# Tuning a nanobody against the RutC family protein HI_1627

The target was HI_1627, a RutC family protein from Haemophilus influenzae: MTIQRILPSARLSEVSIHNNLAYFAGQVPELTIEQNAYEQTKEVLGLIDKLLAKIGSNKSNILTAQIFLADMKDYAQLNQAWDEWVDHVSPPSRATVEAKLADPHWKVEIVIIATC

The starting nanobody was: QVQLVESGGGLVQAGGSLRLSCAASGFTVSKNNNAWYRQAPGKQRELVAAISKYGDIYYADFVKGRFTISRGNAKNTVYLQMNSLSVEDTAVYYCATFYRLETGGYKLYWGQGTQVTVSS

Co-folded model of the target and the binder:
Amino acid sequence: MTIQRILPSARLSEVSIHNNLAYFAGQVPELTIEQNAYEQTKEVLGLIDKLLAKIGSNKSNILTAQIFLADMKDYAQLNQAWDEWVDHVSPPSRATVEAKLADPHWKVEIVIIATC
Amino acid sequence: QVQLVESGGGLVQAGGSLRLSCAASGFTVSKNNNAWYRQAPGKQRELVAAISKYGDIYYADFVKGRFTISRGNAKNTVYLQMNSLSVEDTAVYYCATFYRLETGGYKLYWGQGTQVTVSS
């Protein structure tokens, strides 16, 4: 089976698909760069929803979410946005760790794997 | 030279509507991220609405359903349609454009602002 590339650019693909598994590039805020972690997480989860829809999937098909926070003090704000968004019947596996992100404006980055 | 000029502000009664415009020069609005912020006296500037170069849109929670951000690419202009205005919407509204630098970080450009006053 070949690897399907969704929205490829010179440096990366937003999603790579093989054997009905979709591997997403890390999603970061684009618009809420001046806002707190709640607003940034809300934007990132919306970007994930948009990419899921593009590949014919949805949040109920997310297998795992790796969450990186620039500062663990933002954990409560992350969870506020997450709990408002997540499918409480079919939540993904999740890990949250602190990491220095590639831009100081980014408070959150989320990497998912989903079925499609 | 990047310039952003807001217009369309003014005095409006509660429940009324206004359409703000942000005319841009020195860059193409559809190739950048655009936003509307507002600042009431004594308060911090806060994001109202934003639209990415890819067309993704974000609204602050207080906006839900009342305001619409859009672009007129032929006019190189960003719009904010504001409906069902309340006294709490009284503020100076600022247009912003921004993009990520190759060196990391962001460059933000601001307009001078347009006053919106909602009377009861």
């Amino acid at each position: 089976m070949t690897i399907q590339r969704i929205l490829p650019s010179a440096r990366l693909s937003e999603v790579s698909i093989h054997n009905n598994l979709a591997y997403f590039a890390g999603q970061v805020p684009e618009l809420t760069i001046e806002q707190n972690a709640y607003e940034q997480t809300k934007e990132v989860l919306g970007l994930i929803d948009k990419l899921l829809a593009k590949i014919g999937s949805n949040k109920s098909n997310i297998l795992t979410a790796q969450i990186f926070l620039a500062d663990m003090k933002d954990y409560a704000q992350l969870n506020q946005a997450w709990d408002e968004w997540v499918d409480h019947v079919s939540p993904p596996s999740r890990a949250t760790v602190e990491a220095k992100l590639a831009d100081p404006h980014w408070k959150v980055e989320i990497v998912i794997i989903a079925t499609c | 030279q990047v310039q952003l000029v807001e217009s369309g502000g003014g005095l409006v009664q509660a429940g009324g509507s206004l359409r703000l415009s942000c005319a841009a020069s020195g860059f193409t609005v559809s190739k950048n991220n655009n936003a509307w912020y507002r600042q009431a006296p004594g308060k911090q500037r806060e994001l109202v609405a934003a639209i990415s170069k890819y067309g993704d849109i974000y609204y602050a929670d207080f906006v839900k359903g009342r305001f619409t951000i859009s672009r007129g690419n032929a006019k190189n202009t960003v719009y904010l349609q504001m409906n069902s205005l309340s006294v709490e919407d009284t503020a100076v509204y600022y247009c912003a454009t921004f993009y990520r630098l190759e060196t990391g970080g962001y460059k933000l450009y601001w307009g001078q602002g347009t006053q919106v006053t909602v009377s009861s």

The site centred on a target loop running from E30 to Q35, where hydrophobic L31 and I33 sat between acidic E30 and E34. Beside it lay a helix carrying Y38, E39, K42, E43, L47 and K50, and another loop bearing D103 and H105.

All structures and binding outcomes here were computed, and none was measured. Numbering is sequential along each chain rather than by an antibody scheme. Each round mutated the template, meaning the best design so far.

## CDR3 at the central loop

Round 1 made F98Y in CDR3, where the phenylalanine rested against target L31 and I33. The variant was a poorer predicted binder, so F98 stayed. The tyrosine kept those contacts, reached target E30 and hydrogen-bonded to the L31 backbone, but binder Y58 and D61 lost contacts with the helix. Accommodating the hydroxyl may have shifted the nanobody at a cost elsewhere.

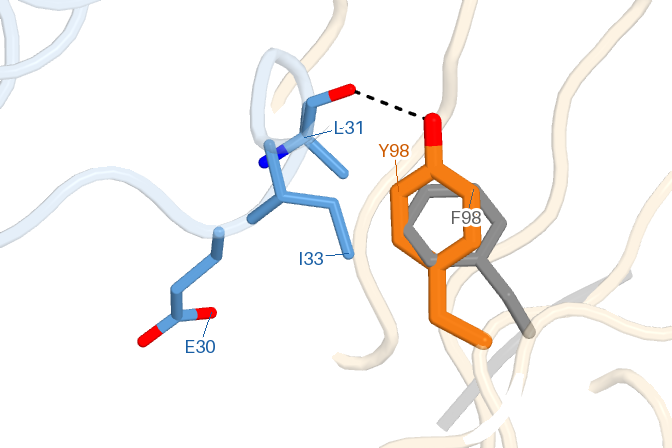
F98Y with target E30, L31 and I33, showing the old side chain in gray, the new one in orange and target residues in blue. The close-ups each come from a single predicted structure, whose polar contacts are dashed; a bond that most other predictions lack is treated as absent in the text.

## CDR2 between loop and helix

Round 2 tried D56N in CDR2. The aspartate formed a salt bridge with target K50 and lay near the similarly charged E30. Predicted affinity increased, and this variant became the template. The asparagine hydrogen-bonded to both E30 and K50 and leaned on target L47. A neutral amide probably suited a position between opposite charges because it could engage both without repelling either.

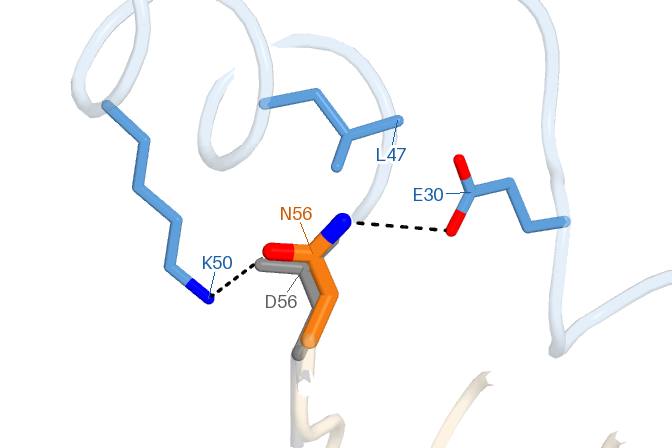
D56N with target E30, L47 and K50.

Round 3 made Y58F in CDR2. The tyrosine lay across target L31, T32, E39, K42 and E43, hydrogen-bonding to E39. Predicted binding was essentially unchanged, and Y58 was retained. Phenylalanine touched the same residues, while the backbone of binder Y59 gained a hydrogen bond to K42. The ring seemed to matter more than its hydroxyl.

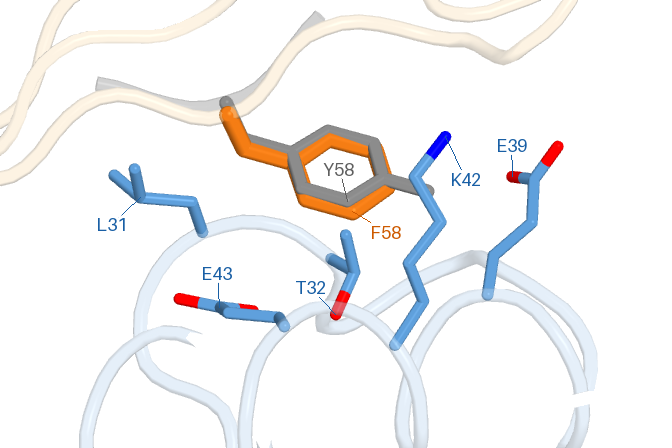
Y58F with target L31, T32, E39, K42 and E43.

Round 4 combined I51Y and Y54R in CDR2, where the old residues only grazed target L31 and E30, respectively. The result was a predicted loss, and neither was kept. R54 formed salt bridges with target E14 and E30, while Y51 remained marginal to the interface. These contacts did not explain the loss, and neither mutation was tested alone.

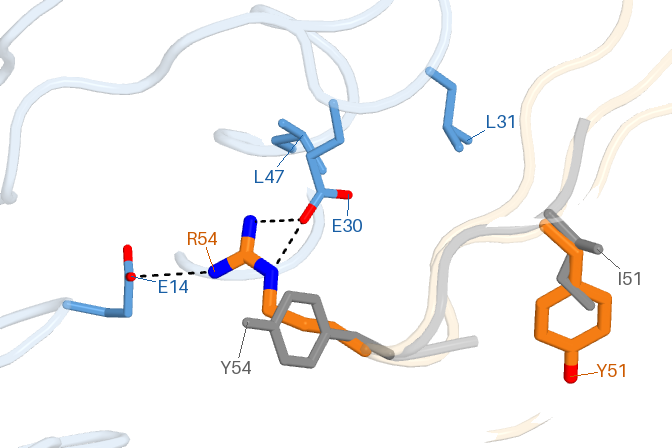
I51Y and Y54R with target E14, E30, L31 and L47.

## The acidic flanks of the central loop

Round 5 paired Y54K in CDR2 with L108F in CDR3. Y54 brushed target E30, and L108 just reached I33 and E34. Predicted binding was slightly improved, and both mutations entered the template. K54 formed a salt bridge with E30, F108 settled against I33 and E34, and binder framework residue Y37 gained a hydrogen bond to E34. Charge pairing or fuller packing could have helped, but their effects could not be separated.

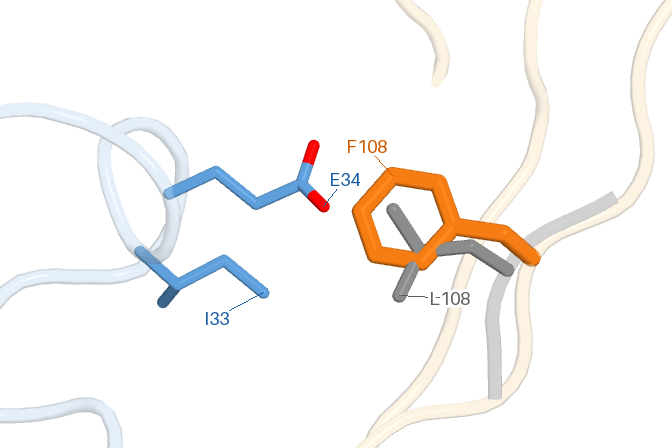
L108F with target I33 and E34.

## The rim of the interface

Round 6 made I57T in CDR2, at a residue that skimmed target L31 and K50. Predicted affinity held about level, and the template stayed. The threonine only grazed L31. Binder K54 and N56 lost their polar links to target E30 and binder F98 left target I33, while binder S52 and N56 gained packing. These shifts may have offset one another.

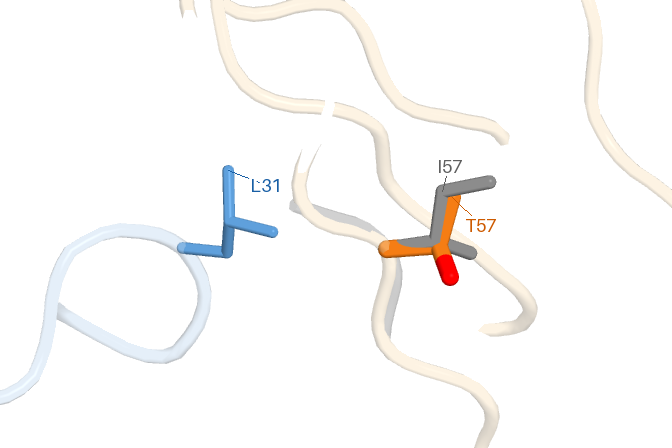
I57T with target L31.

Round 7 tested T103S, at a CDR3 position with no lasting target contact. There was no clear predicted gain or loss, so T103 remained. Serine also stayed free of the target, which probably explained the tolerance. The salt bridge from binder K54 to target E30 again disappeared without an evident penalty.

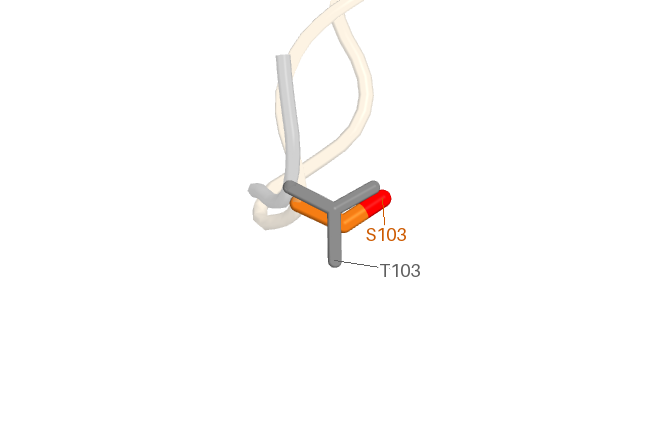
T103S, with no target residue close enough to be drawn.

Round 8 joined K31N in CDR1 to I57T. Binder K31 had no consistent partner, and I57 lightly touched target L31 and K50. Predicted binding was about the same, and neither mutation was carried forward. The contacts were also unchanged, suggesting that these side chains contributed little to the interface.

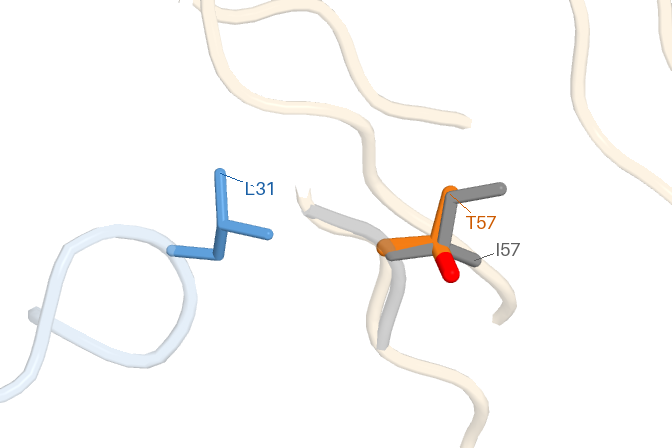
I57T, from the double mutant, with target L31.

Round 9 introduced G55Q and I57M in CDR2. Both old residues lay just within reach of target K50, and I57 also brushed L31. Predicted affinity decreased, and the pair was dropped. Neither new side chain made substantial contact. Binder Y37, L47 and K54 lost their respective links to target E34, T32 and E30, although binder S52 and Y58 gained contacts. The mutations may have reshaped CDR2, but the responsibility of each was unclear.

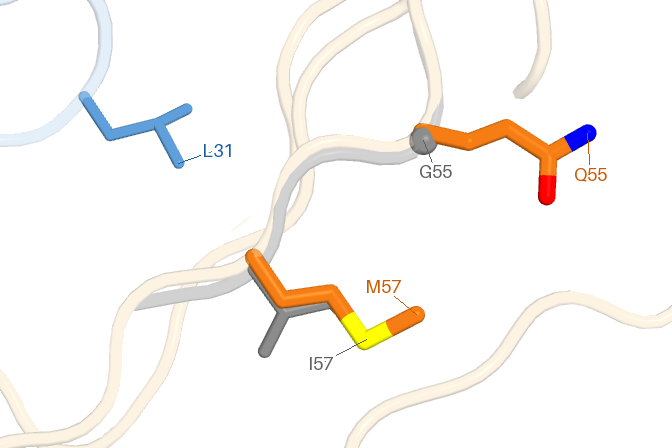
G55Q and I57M with target L31.

## CDR2 and CDR3 around the central loop

Round 10 made F108H in CDR3, replacing the ring that lay against target I33 and E34. Predicted binding was effectively unchanged, and F108 stayed. Histidine gave up that packing but hydrogen-bonded to E34, so a polar interaction apparently could stand in for a hydrophobic one here.

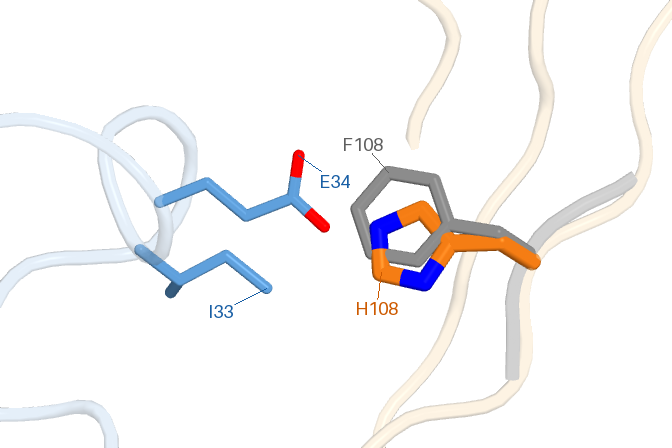
F108H with target I33 and E34.

Round 11 combined N56W in CDR2 with Y106S in CDR3. N56 hydrogen-bonded to target E30 and K50 and touched target L47. Y106 rested on target I33 and H105 and hydrogen-bonded to target W106. This variant was a poorer predicted binder and was set aside. The new tryptophan spread over target L31, E43, G46, L47 and K50 and hydrogen-bonded to E43, whereas the serine scarcely reached I33. Losing the tyrosine ring, crowding the helix with tryptophan, or both could have caused the decline.

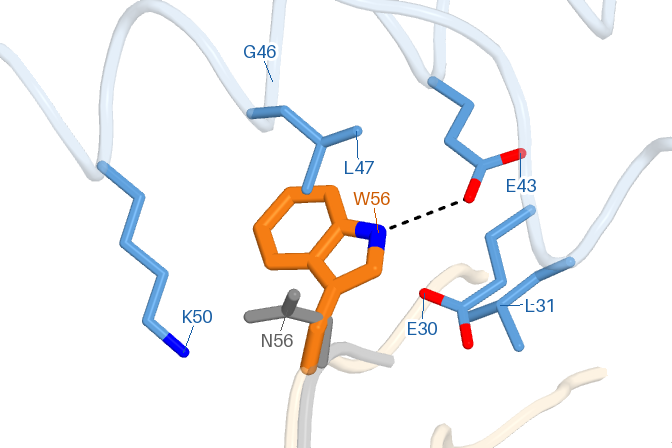
N56W with target E30, L31, E43, G46, L47 and K50.

## Outer positions of CDR2 and CDR3

Round 12 paired I57T with T103G. I57 made glancing contact with target L31 and K50, and T103 had no stable partner. Predicted affinity barely moved, leaving the template as it was. T57 brushed L31 and G103 made no regular contact, consistent with both positions being peripheral.

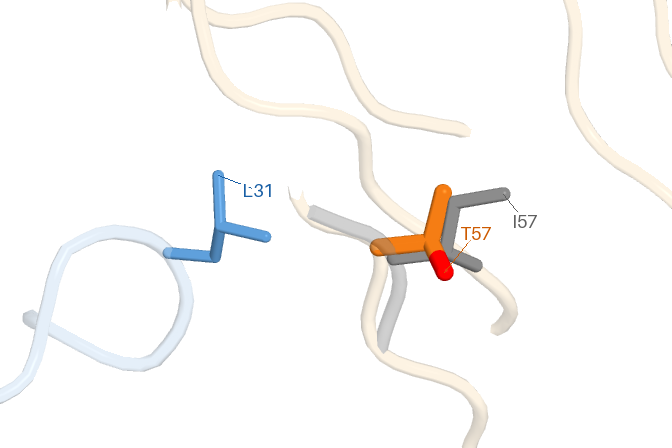
I57T, from the variant also carrying T103G, with target L31.

Round 13 tried G55D, where the CDR2 glycine sat at the fringe of target K50. The predicted effect was neutral, and G55 was kept. Despite its complementary charge, the aspartate formed no salt bridge with K50, perhaps because it was poorly placed to reach the lysine.

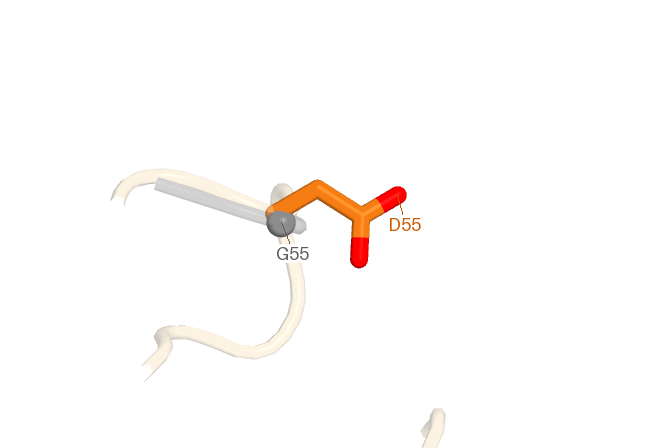
G55D, with no target residue near enough to be shown.

## CDR3 at the target's D103 loop

Round 14 made R100K and G105N in CDR3. R100 lay against target D103 and W106 and formed a salt bridge with D103, to which the G105 backbone also hydrogen-bonded. The pair gave a slight predicted gain and became the template. K100 kept the salt bridge without the packing, and N105 only brushed target H105. The backbone hydrogen bond disappeared, as did the links from binder L47, K54 and Y106 to target T32, E30 and W106, respectively. The contacts did not account for the gain, and neither mutation could be credited alone.

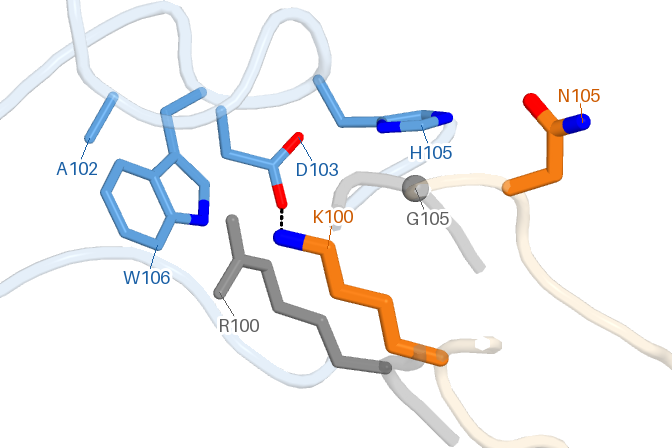
R100K and G105N with target A102, D103, H105 and W106.

## The whole interface

The top-ranked design carried Y54K, D56N, R100K, G105N and L108F, and was a far better predicted binder than the start, with a confidently modelled interface.

Its sequence was: QVQLVESGGGLVQAGGSLRLSCAASGFTVSKNNNAWYRQAPGKQRELVAAISKKGNIYYADFVKGRFTISRGNAKNTVYLQMNSLSVEDTAVYYCATFYKLETGNYKFYWGQGTQVTVSS

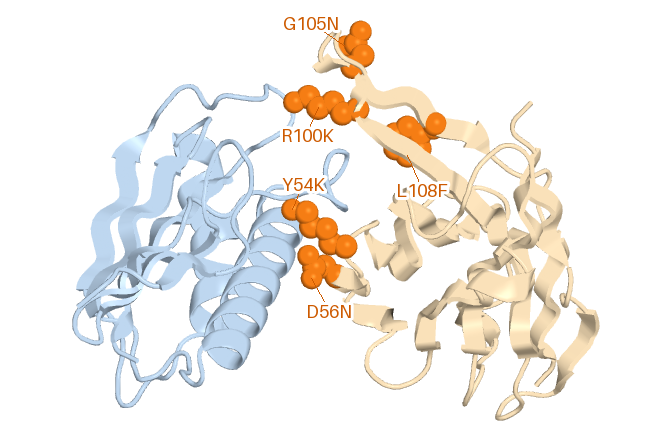
The final complex, with the target in pale blue, the binder in pale orange and side chains that differ from the start as orange spheres.

The predictions favored a binder that covered the target's hydrophobic loop residues, with N33, A50, S52, Y58 and F98 around target L31, and Y106 and F108 against target I33. Polar contacts surrounded this core: binder Y37 met target E34, binder D61 met target Y38 and K42, and a positive side chain at binder position 100 paired with target D103.

The clearest single preference in the binder was for neutral asparagine over aspartate at 56, between target E30 and K50. Position 98 favored phenylalanine over tyrosine, while 58 accepted either ring and 108 accepted phenylalanine or histidine. The salt bridge from 54 appeared dispensable, and positions 31, 55, 57 and 103 tolerated the smaller substitutions tried. Besides F98Y, the predictions disfavored I51Y with Y54R, G55Q with I57M, and N56W with Y106S. Each of those pairs added bulk to CDR2, a pattern to treat with caution even though bulk was never isolated as the cause.